# Shaping a minibinder against a DUF2695 protein

The target was a DUF2695 domain-containing protein from Micrococcales, possibly a single domain of the full protein.

Target sequence: MDINPITEEAENIVFDAVLALVTPRVGECLACFVARQVDQFGCDSTHRFFLLYRDQRAPRASALLDRLSAMGAYCDCEMFLNAYELAERFWKPGAWLPGADGGEEWWDPEPPEKAPPCEGVRRGSTKPCTIWERIARG

The binder was a 68-residue minibinder with two helices.

Starting sequence: SKLTEEDREEIERRVREKVKEALNIIADLPGGGASREERRKKRMEFLEDIYDKIKELIEDIVKKHNAN

Predicted starting complex, target first:
């Protein structure tokens, strides 16, 4: 059996890269993980990233998919349309700004371009960390 | 080290491509009603597919390096 130093170095780099792409970070919550995965790989209209998180960090959370579906999240991107949004404290505030026609226009609050770092959750939790809040229902 | 920064960047790019291909295995799960056994089986298939693609990727990288 021949152990090639170049092969070993390449194997380590590949293994580390795979882990970084598919593994939740230490303490990373479900919502932060799914957001990062959708950003990297897109949503394919399934809940593959809900499952990927559950299988690695919360294997006993058998009701997760039912809970997310009850919130209207049947796929990964619907989590952010229907279930959770960034907490209001991270949004750009609304403001009266000069309008194109000379008067002032109201500009609604906007989310930040980049999500803040994950604030962490307990091992086994499927709750979002404190940067996320439930989307209010009317 | 024996691998250049270009080699590392190519490895990372190729890994992303292979991971993206393997992710569809998980996406084929039934609409949230899958049993624990079915999910375990699909996860094992995903890991096996990743492992097979990693071996292939490593062979390509070594072949490229030796062909210098």
């Amino acid at each position: 059996m021949d152990i090639n130093p170049i092969t070993e170095e390449a194997e380590n780099i590949v293994f580390d890269a795979v882990l970084a792409l598919v593994t939740p970070r230490v303490g990373e919550c479900l919502a932060c993980f799914v957001a990062r995965q959708v950003d990297q790989f897109g949503c394919d209209s399934t809940h593959r990233f809900f499952l990927l998180y559950r299988d690695q960090r919360a294997p006993r959370a058998s009701a997760l998919l039912d809970r997310l579906s009850a919130m209207g999240a049947y796929c990964d991107c619907e989590m952010f349309l229907n279930a959770y949004e960034l907490a209001e404290r991270f949004w750009k505030p609304g403001a009266w700004l000069p309008g194109a026609d000379g008067g002032e226009e109201w500009w609604d609050p906007e989310p930040p371009e980049k999500a803040p770092p994950c604030e962490g959750v307990r091992r086994g939790s499927t709750k979002p960390c404190t940067i996320w809040e439930r989307i209010a229902r009317g | 080290s024996k691998l250049t920064e270009e080699d590392r960047e190519e490895i990372e790019r190729r890994v992303r491509e292979k991971v993206k291909e393997a992710l569809n295995i998980i996406a084929d799960l039934p609409g949230g009603g899958a049993s624990r056994e079915e999910r375990r089986k699909k996860r094992m298939e995903f890991l096996e597919d990743i492992y097979d693609k990693i071996k292939e990727l490593i062979e390509d990288i070594v072949k490229k390096h030796n062909a210098n």

The site on the target was mostly helical. A stretch from I6 to V22 offered hydrophobic side chains, including I13, V14, F15, V18 and L21, alongside the acidic E9 and E11. A second region combined F41, F49 and L51 with the charged R48, R54 and D55.

All structures and outcomes here came from computation, and none from experiment. Each mutant was built on the best design so far, called the reference, and compared with it.

## The target's I6 to V22 stretch

The first mutant combined R to K at position 8, F to Q at position 46 and I to V at position 58. Its predicted affinity came out far behind the reference. Binder R8 had formed a salt bridge with target E9 and packed on I13, binder F46 had grazed target V22, and binder I58 had rested on target E11. The mutant had no reliable pose, and no single swap could be blamed.

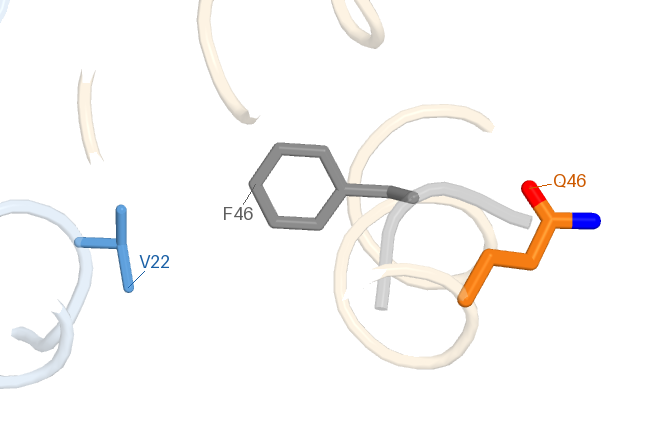
F to Q at position 46 near target V22, with the mutant laid onto the earlier pose (old side chain gray, new one orange, target residues blue). Only one of the repeated predictions is pictured each time, with dashes for its possible hydrogen bonds; a bond that most other predictions lack is treated as absent in the text.

Once I to W at position 11 was introduced, the predicted interaction weakened. The isoleucine, in the binder's first helix, had packed against target I13 and V14. With tryptophan the binder could not be placed confidently, so overcrowding by the large ring was only a possible explanation.

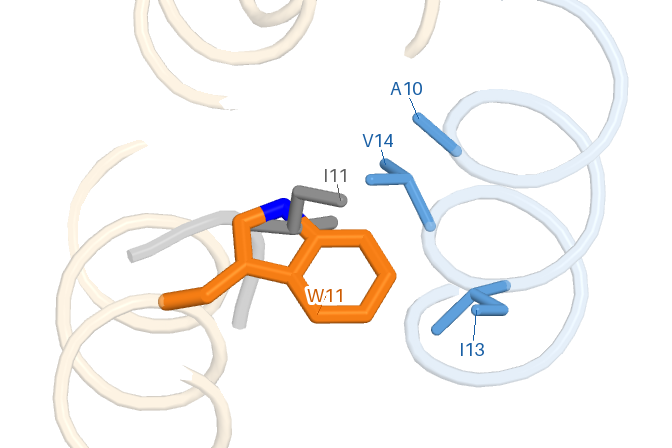
I to W at position 11, with target A10, I13 and V14.

A mutant with L to F at position 3, A to G at position 27 and G to A at position 32 was set against the reference, and its predicted binding was superior. In the binder's opening loop, leucine had covered target E9 and A10, while phenylalanine also reached I6 and I13. Binder G27 only brushed target D44, T46 and R48, where alanine had packed on R48. Binder position 32 exchanged faint contact with target H47 and L65 for faint contact with D66. The ring's wider hydrophobic coverage was a plausible cause, but it was not tested alone. All three swaps entered the reference.

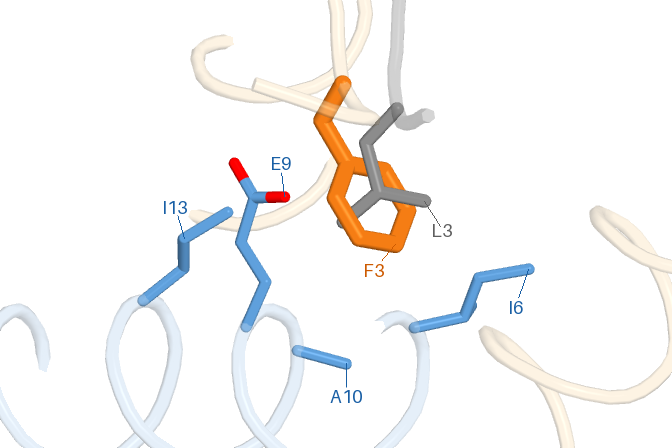
L to F at position 3, with target I6, E9, A10 and I13.

Predicted affinity following R to K at position 8, now alone, turned out about unchanged. Lysine kept the packing on target I13 but lost the salt bridge to E9. That bridge therefore seemed dispensable, as exposed charge pairs often are, and the first mutant's loss probably owed more to its other swaps. The reference kept arginine.

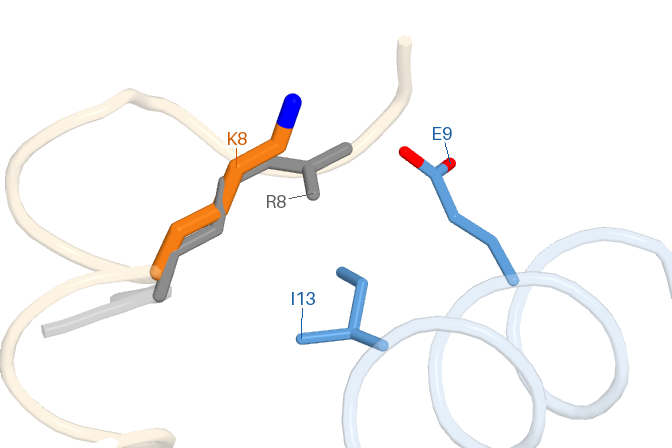
R to K at position 8, with target E9 and I13.

## The loop and helices flanking the central contacts

P to A at position 30 likely made the binder much tighter than the reference. Proline, in the loop between the binder's helices, had hardly touched target H47. Alanine packed on target H47 and R48 and made a backbone hydrogen bond to H47. Proline restricts backbone angles and lacks an amide hydrogen, so removing it may have let the loop settle more comfortably. This mutant became the reference.

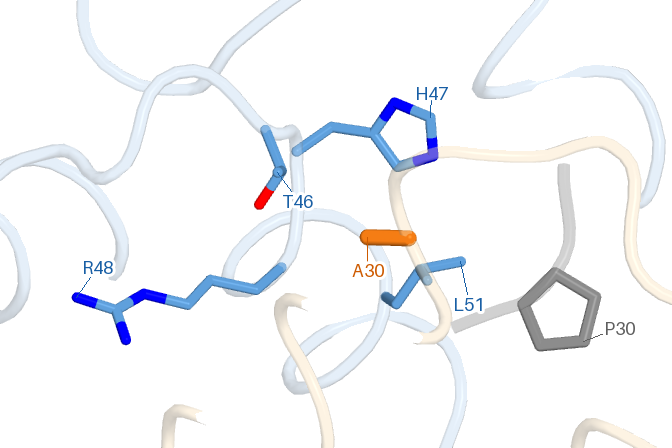
P to A at position 30, with target T46, H47, R48 and L51 and the old binder laid onto the new pose.

The predicted affinity of the mutant with I to S at position 26 came out far behind. Isoleucine, late in the binder's first helix, had packed on target R48, whereas serine merely skimmed D44. Binder A30 also lost its packing on target H47. A new backbone hydrogen bond from binder L23 to target R48 and packing of binder I58 on target F15 did not compensate. Arginine has a long nonpolar stem, which a small polar residue was probably ill suited to cover.

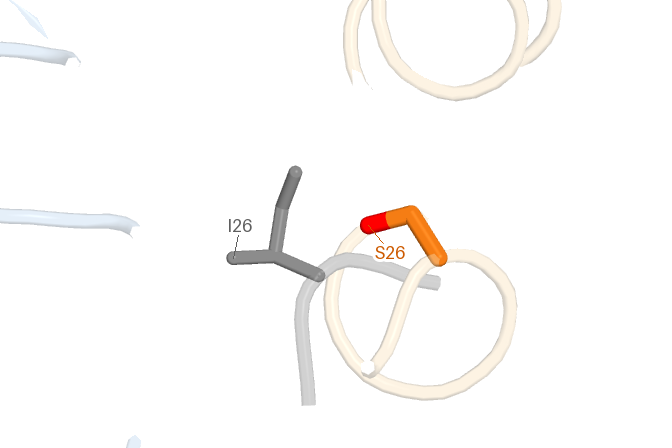
I to S at position 26, with the old binder laid onto the new pose and no target residue near enough to draw.

Once H to W at position 65 was introduced, the modelled interaction weakened sharply. Histidine, near the end of the binder's second helix, had packed on target I6. Tryptophan kept that contact, added target P5 and hydrogen-bonded to E9, but the binder sat in a different pose. Making room for the larger ring may have cost more across the interface than it gained locally.

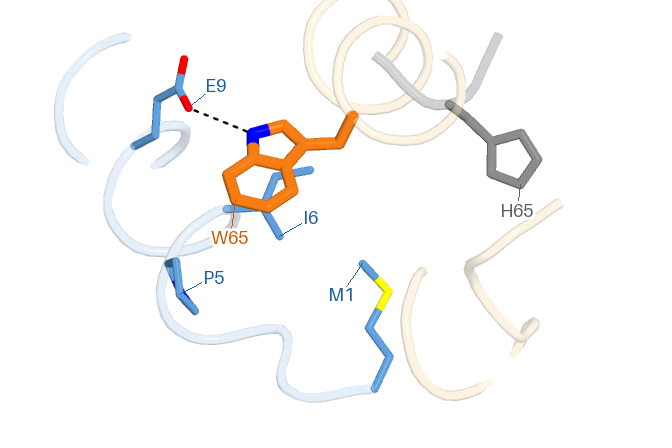
H to W at position 65, with target M1, P5, I6 and E9 and the old binder laid onto the new pose.

The mutant with F to A at position 46 showed inferior predicted binding. Phenylalanine had only grazed target V22, and alanine made no lasting contact. Other contacts shifted: binder R43 moved from target D55 to L51, binder R40 gained a salt bridge with target D55, and binder A30 lost its packing on target H47. Since so little direct contact was at stake, the ring may have been supporting the binder's own fold. That would also fit the first mutant, which had glutamine here.

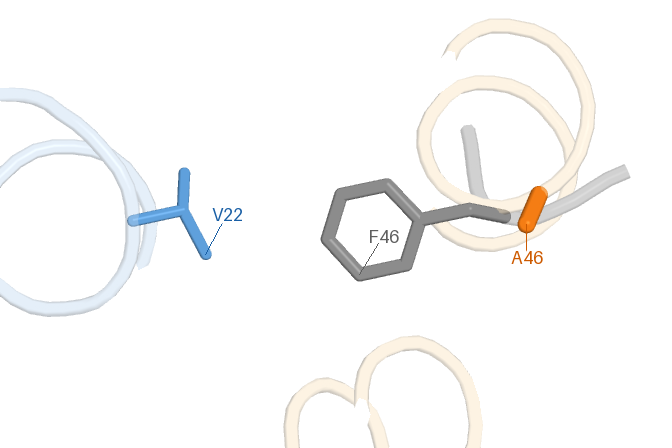
F to A at position 46, with target V22.

Predicted affinity following I to M at position 26 was essentially unchanged. Methionine replaced the packing on target R48 with light touches on R48, L51, L52 and D55. Taken with the serine mutant, this suggested that the position needed hydrophobic bulk more than a precise shape. Isoleucine stayed in the reference.

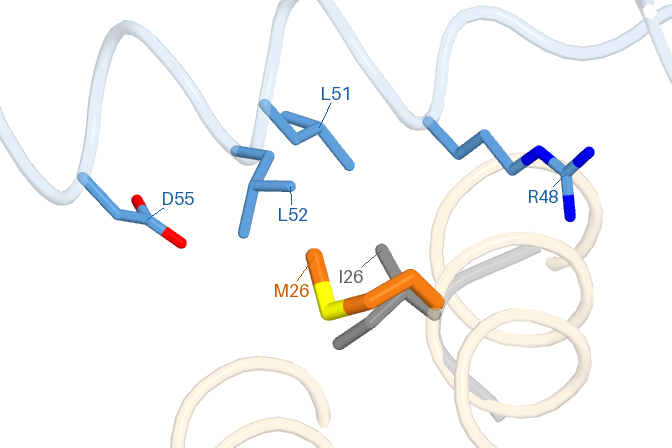
I to M at position 26, with target R48, L51, L52 and D55.

## The binder's first helix and the turn beyond it

V to M at position 15 likely made the binder far looser. Valine had nestled among target V14, A17 and V18. Methionine lay against target E11 and V14 instead, and the pose changed. The longer side chain apparently did not fit the shallow space that a compact one had filled.

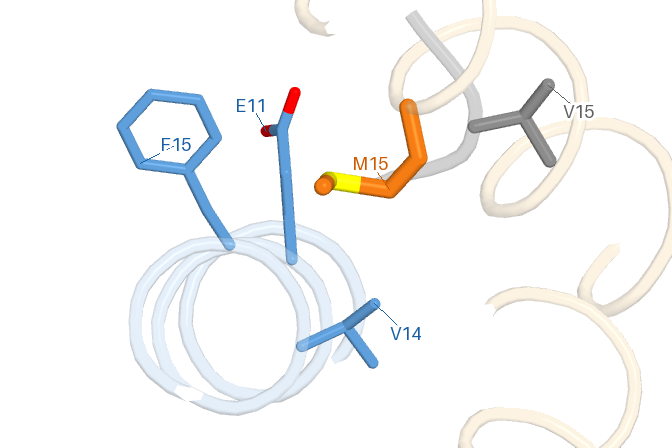
V to M at position 15, with target E11, V14 and F15 and the old binder laid onto the new pose.

With E to Y at position 12, predicted affinity came out about even with the reference. Glutamate had scarcely reached target A17, while tyrosine packed on both A17 and L21. The added hydrophobic contact brought no clear gain, for reasons the contacts did not reveal, and the swap was not kept.

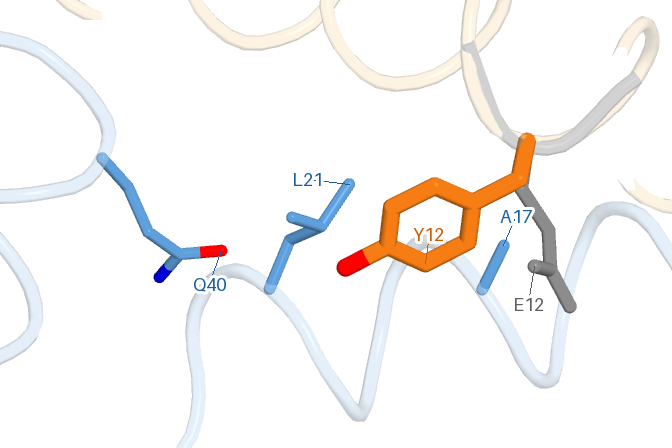
E to Y at position 12, with target A17, L21 and Q40.

Once K to E at position 2, L to V at position 23 and I to V at position 58 were introduced together, the predicted interaction weakened greatly. Binder K2 had packed on target I6 and made a backbone hydrogen bond to E9; glutamate held neither, perhaps repelled by E9. Binder L23 had packed on target F41 and F49, but valine only brushed V18. Binder I58 had packed on target E11 and V14, but valine just grazed V14.

Binder R16 and I26 also lost their packing, despite gains elsewhere on target V18 and V22. Shortening the hydrophobic side chains may have left gaps, though the three effects could not be separated.

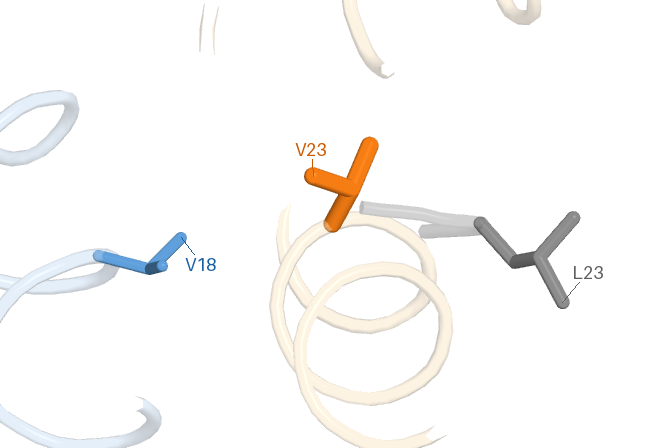
L to V at position 23, with target V18 and the old binder laid onto the new pose.

The mutant with A to G at position 30 was practically indistinguishable from the reference in predicted binding. Glycine lost alanine's hydrogen bond and packing at target H47 and R48, and binder R43 left target D55. The earlier gain at this position therefore probably came from removing proline, more than from alanine's own contacts. Alanine was retained.

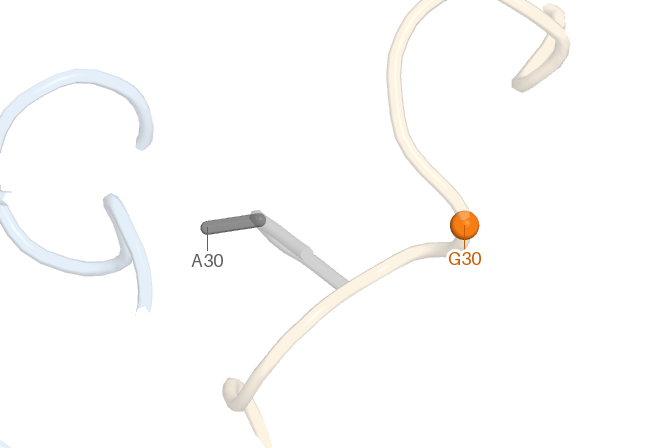
A to G at position 30, with the old binder laid onto the new pose and no target residue close enough to show.

Predicted affinity following G to Y at position 27 turned out much lower. Tyrosine, like glycine, made only glancing contact with target D44, T46 and R48. However, packing was lost between binder I26 and target R48, binder A30 and target H47, and binder R43 and target D55. The ring seemed to push this end of the binder away without finding a place of its own.

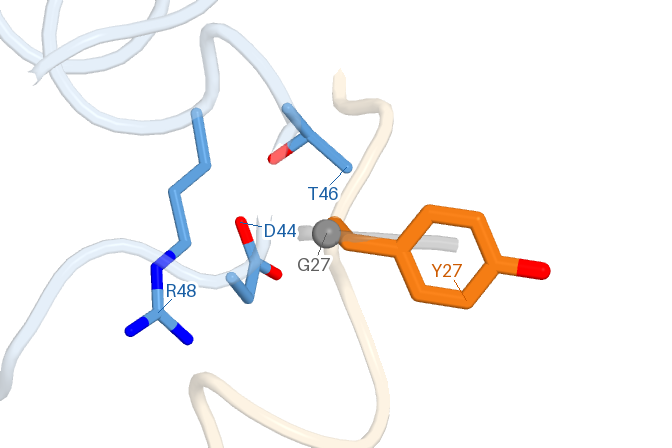
G to Y at position 27, with target D44, T46 and R48.

## The patch around target V14, F15 and V18

V to G at position 15 likely left the binder much looser than the reference. The packing on target V14, A17 and V18 vanished, and the pose changed. Glycine offers no side chain and tends to destabilize helices. With both a longer and a smaller residue predicted to bind far more weakly, this position appeared to demand a close match in size.

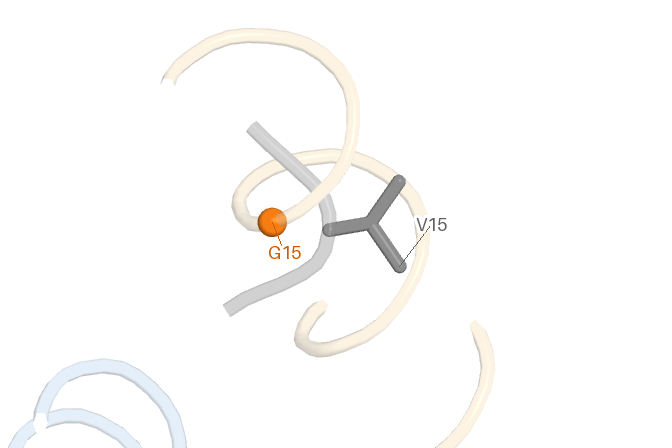
V to G at position 15, with the old binder laid onto the new pose and no target residue within drawing range.

The predicted affinity of the mutant with I to S at position 54 came out ahead. Isoleucine, in the binder's second helix, had packed on target V14, F15 and V18, and serine touched only F15. Its neighbors, however, gained packing: binder I50 on target V18, binder Y51 on target F15 and binder L57 on target V14. The smaller residue may have let the helix seat better as a whole. This mutant became the reference.

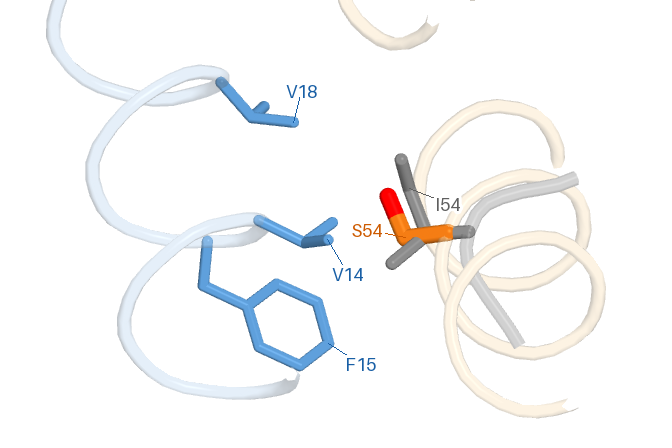
I to S at position 54, with target V14, F15 and V18.

Once I to L at position 50 was introduced, the predicted interaction persisted almost unaltered. Both residues packed on target V18, suggesting that similar hydrophobic volume mattered more than branching. The reference kept isoleucine.

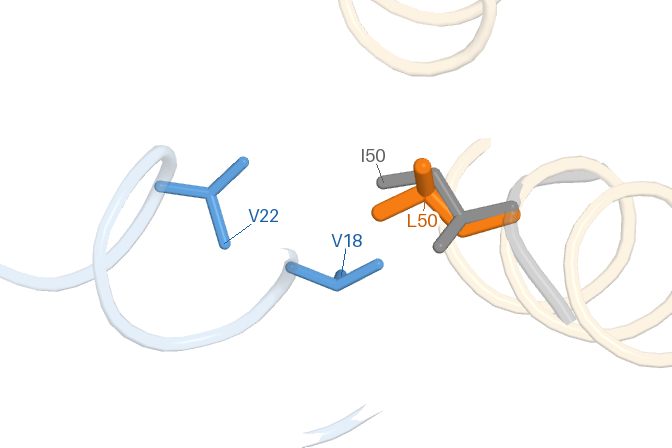
I to L at position 50, with target V18 and V22.

## The whole interface

The best design was the reference established by the swap at position 54. It carried F3, G27, A30, A32 and S54, had a confidently modelled interface, and was predicted to bind far better than the starting design.

Final sequence: SKFTEEDREEIERRVREKVKEALNIIGDLAGAGASREERRKKRMEFLEDIYDKSKELIEDIVKKHNAN

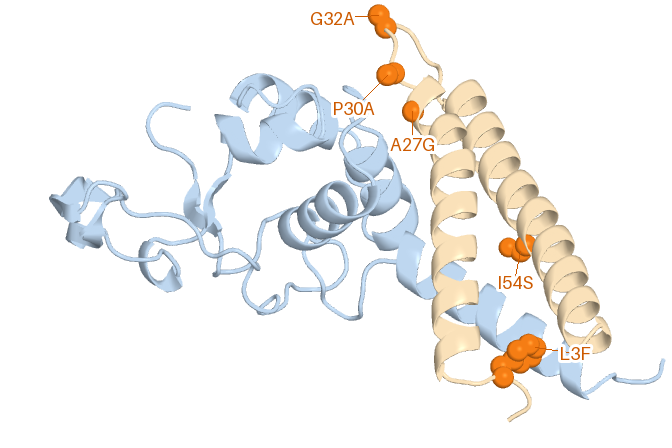
The final complex, with the target pale blue, the binder pale orange and the side chains that differ from the start as orange spheres.

The predictions favored a binder that covered the target's hydrophobic surface with side chains of fitting size. Compact valine at binder position 15 suited target V14, A17 and V18, while binder V19 and L23 covered target L21, F41 and F49. Position 26 needed a sizeable hydrophobic residue beside target R48. On the second helix, a small residue at 54 was favored, with binder I50, Y51, L57 and I58 spread over target V14, F15 and V18. Phenylalanine was preferred at binder position 46 despite its slight contact. At position 3 it covered target I6 and I13, although its benefit was never isolated.

Near target H47 and R48, the predictions favored small residues at binder positions 27 and 30, with no proline at 30. They argued against large aromatic rings at 11, 27 and 65, against lengthening or removing the side chain at 15, and against serine at 26. The salt bridge from binder position 8 and extra packing from position 12 made little predicted difference.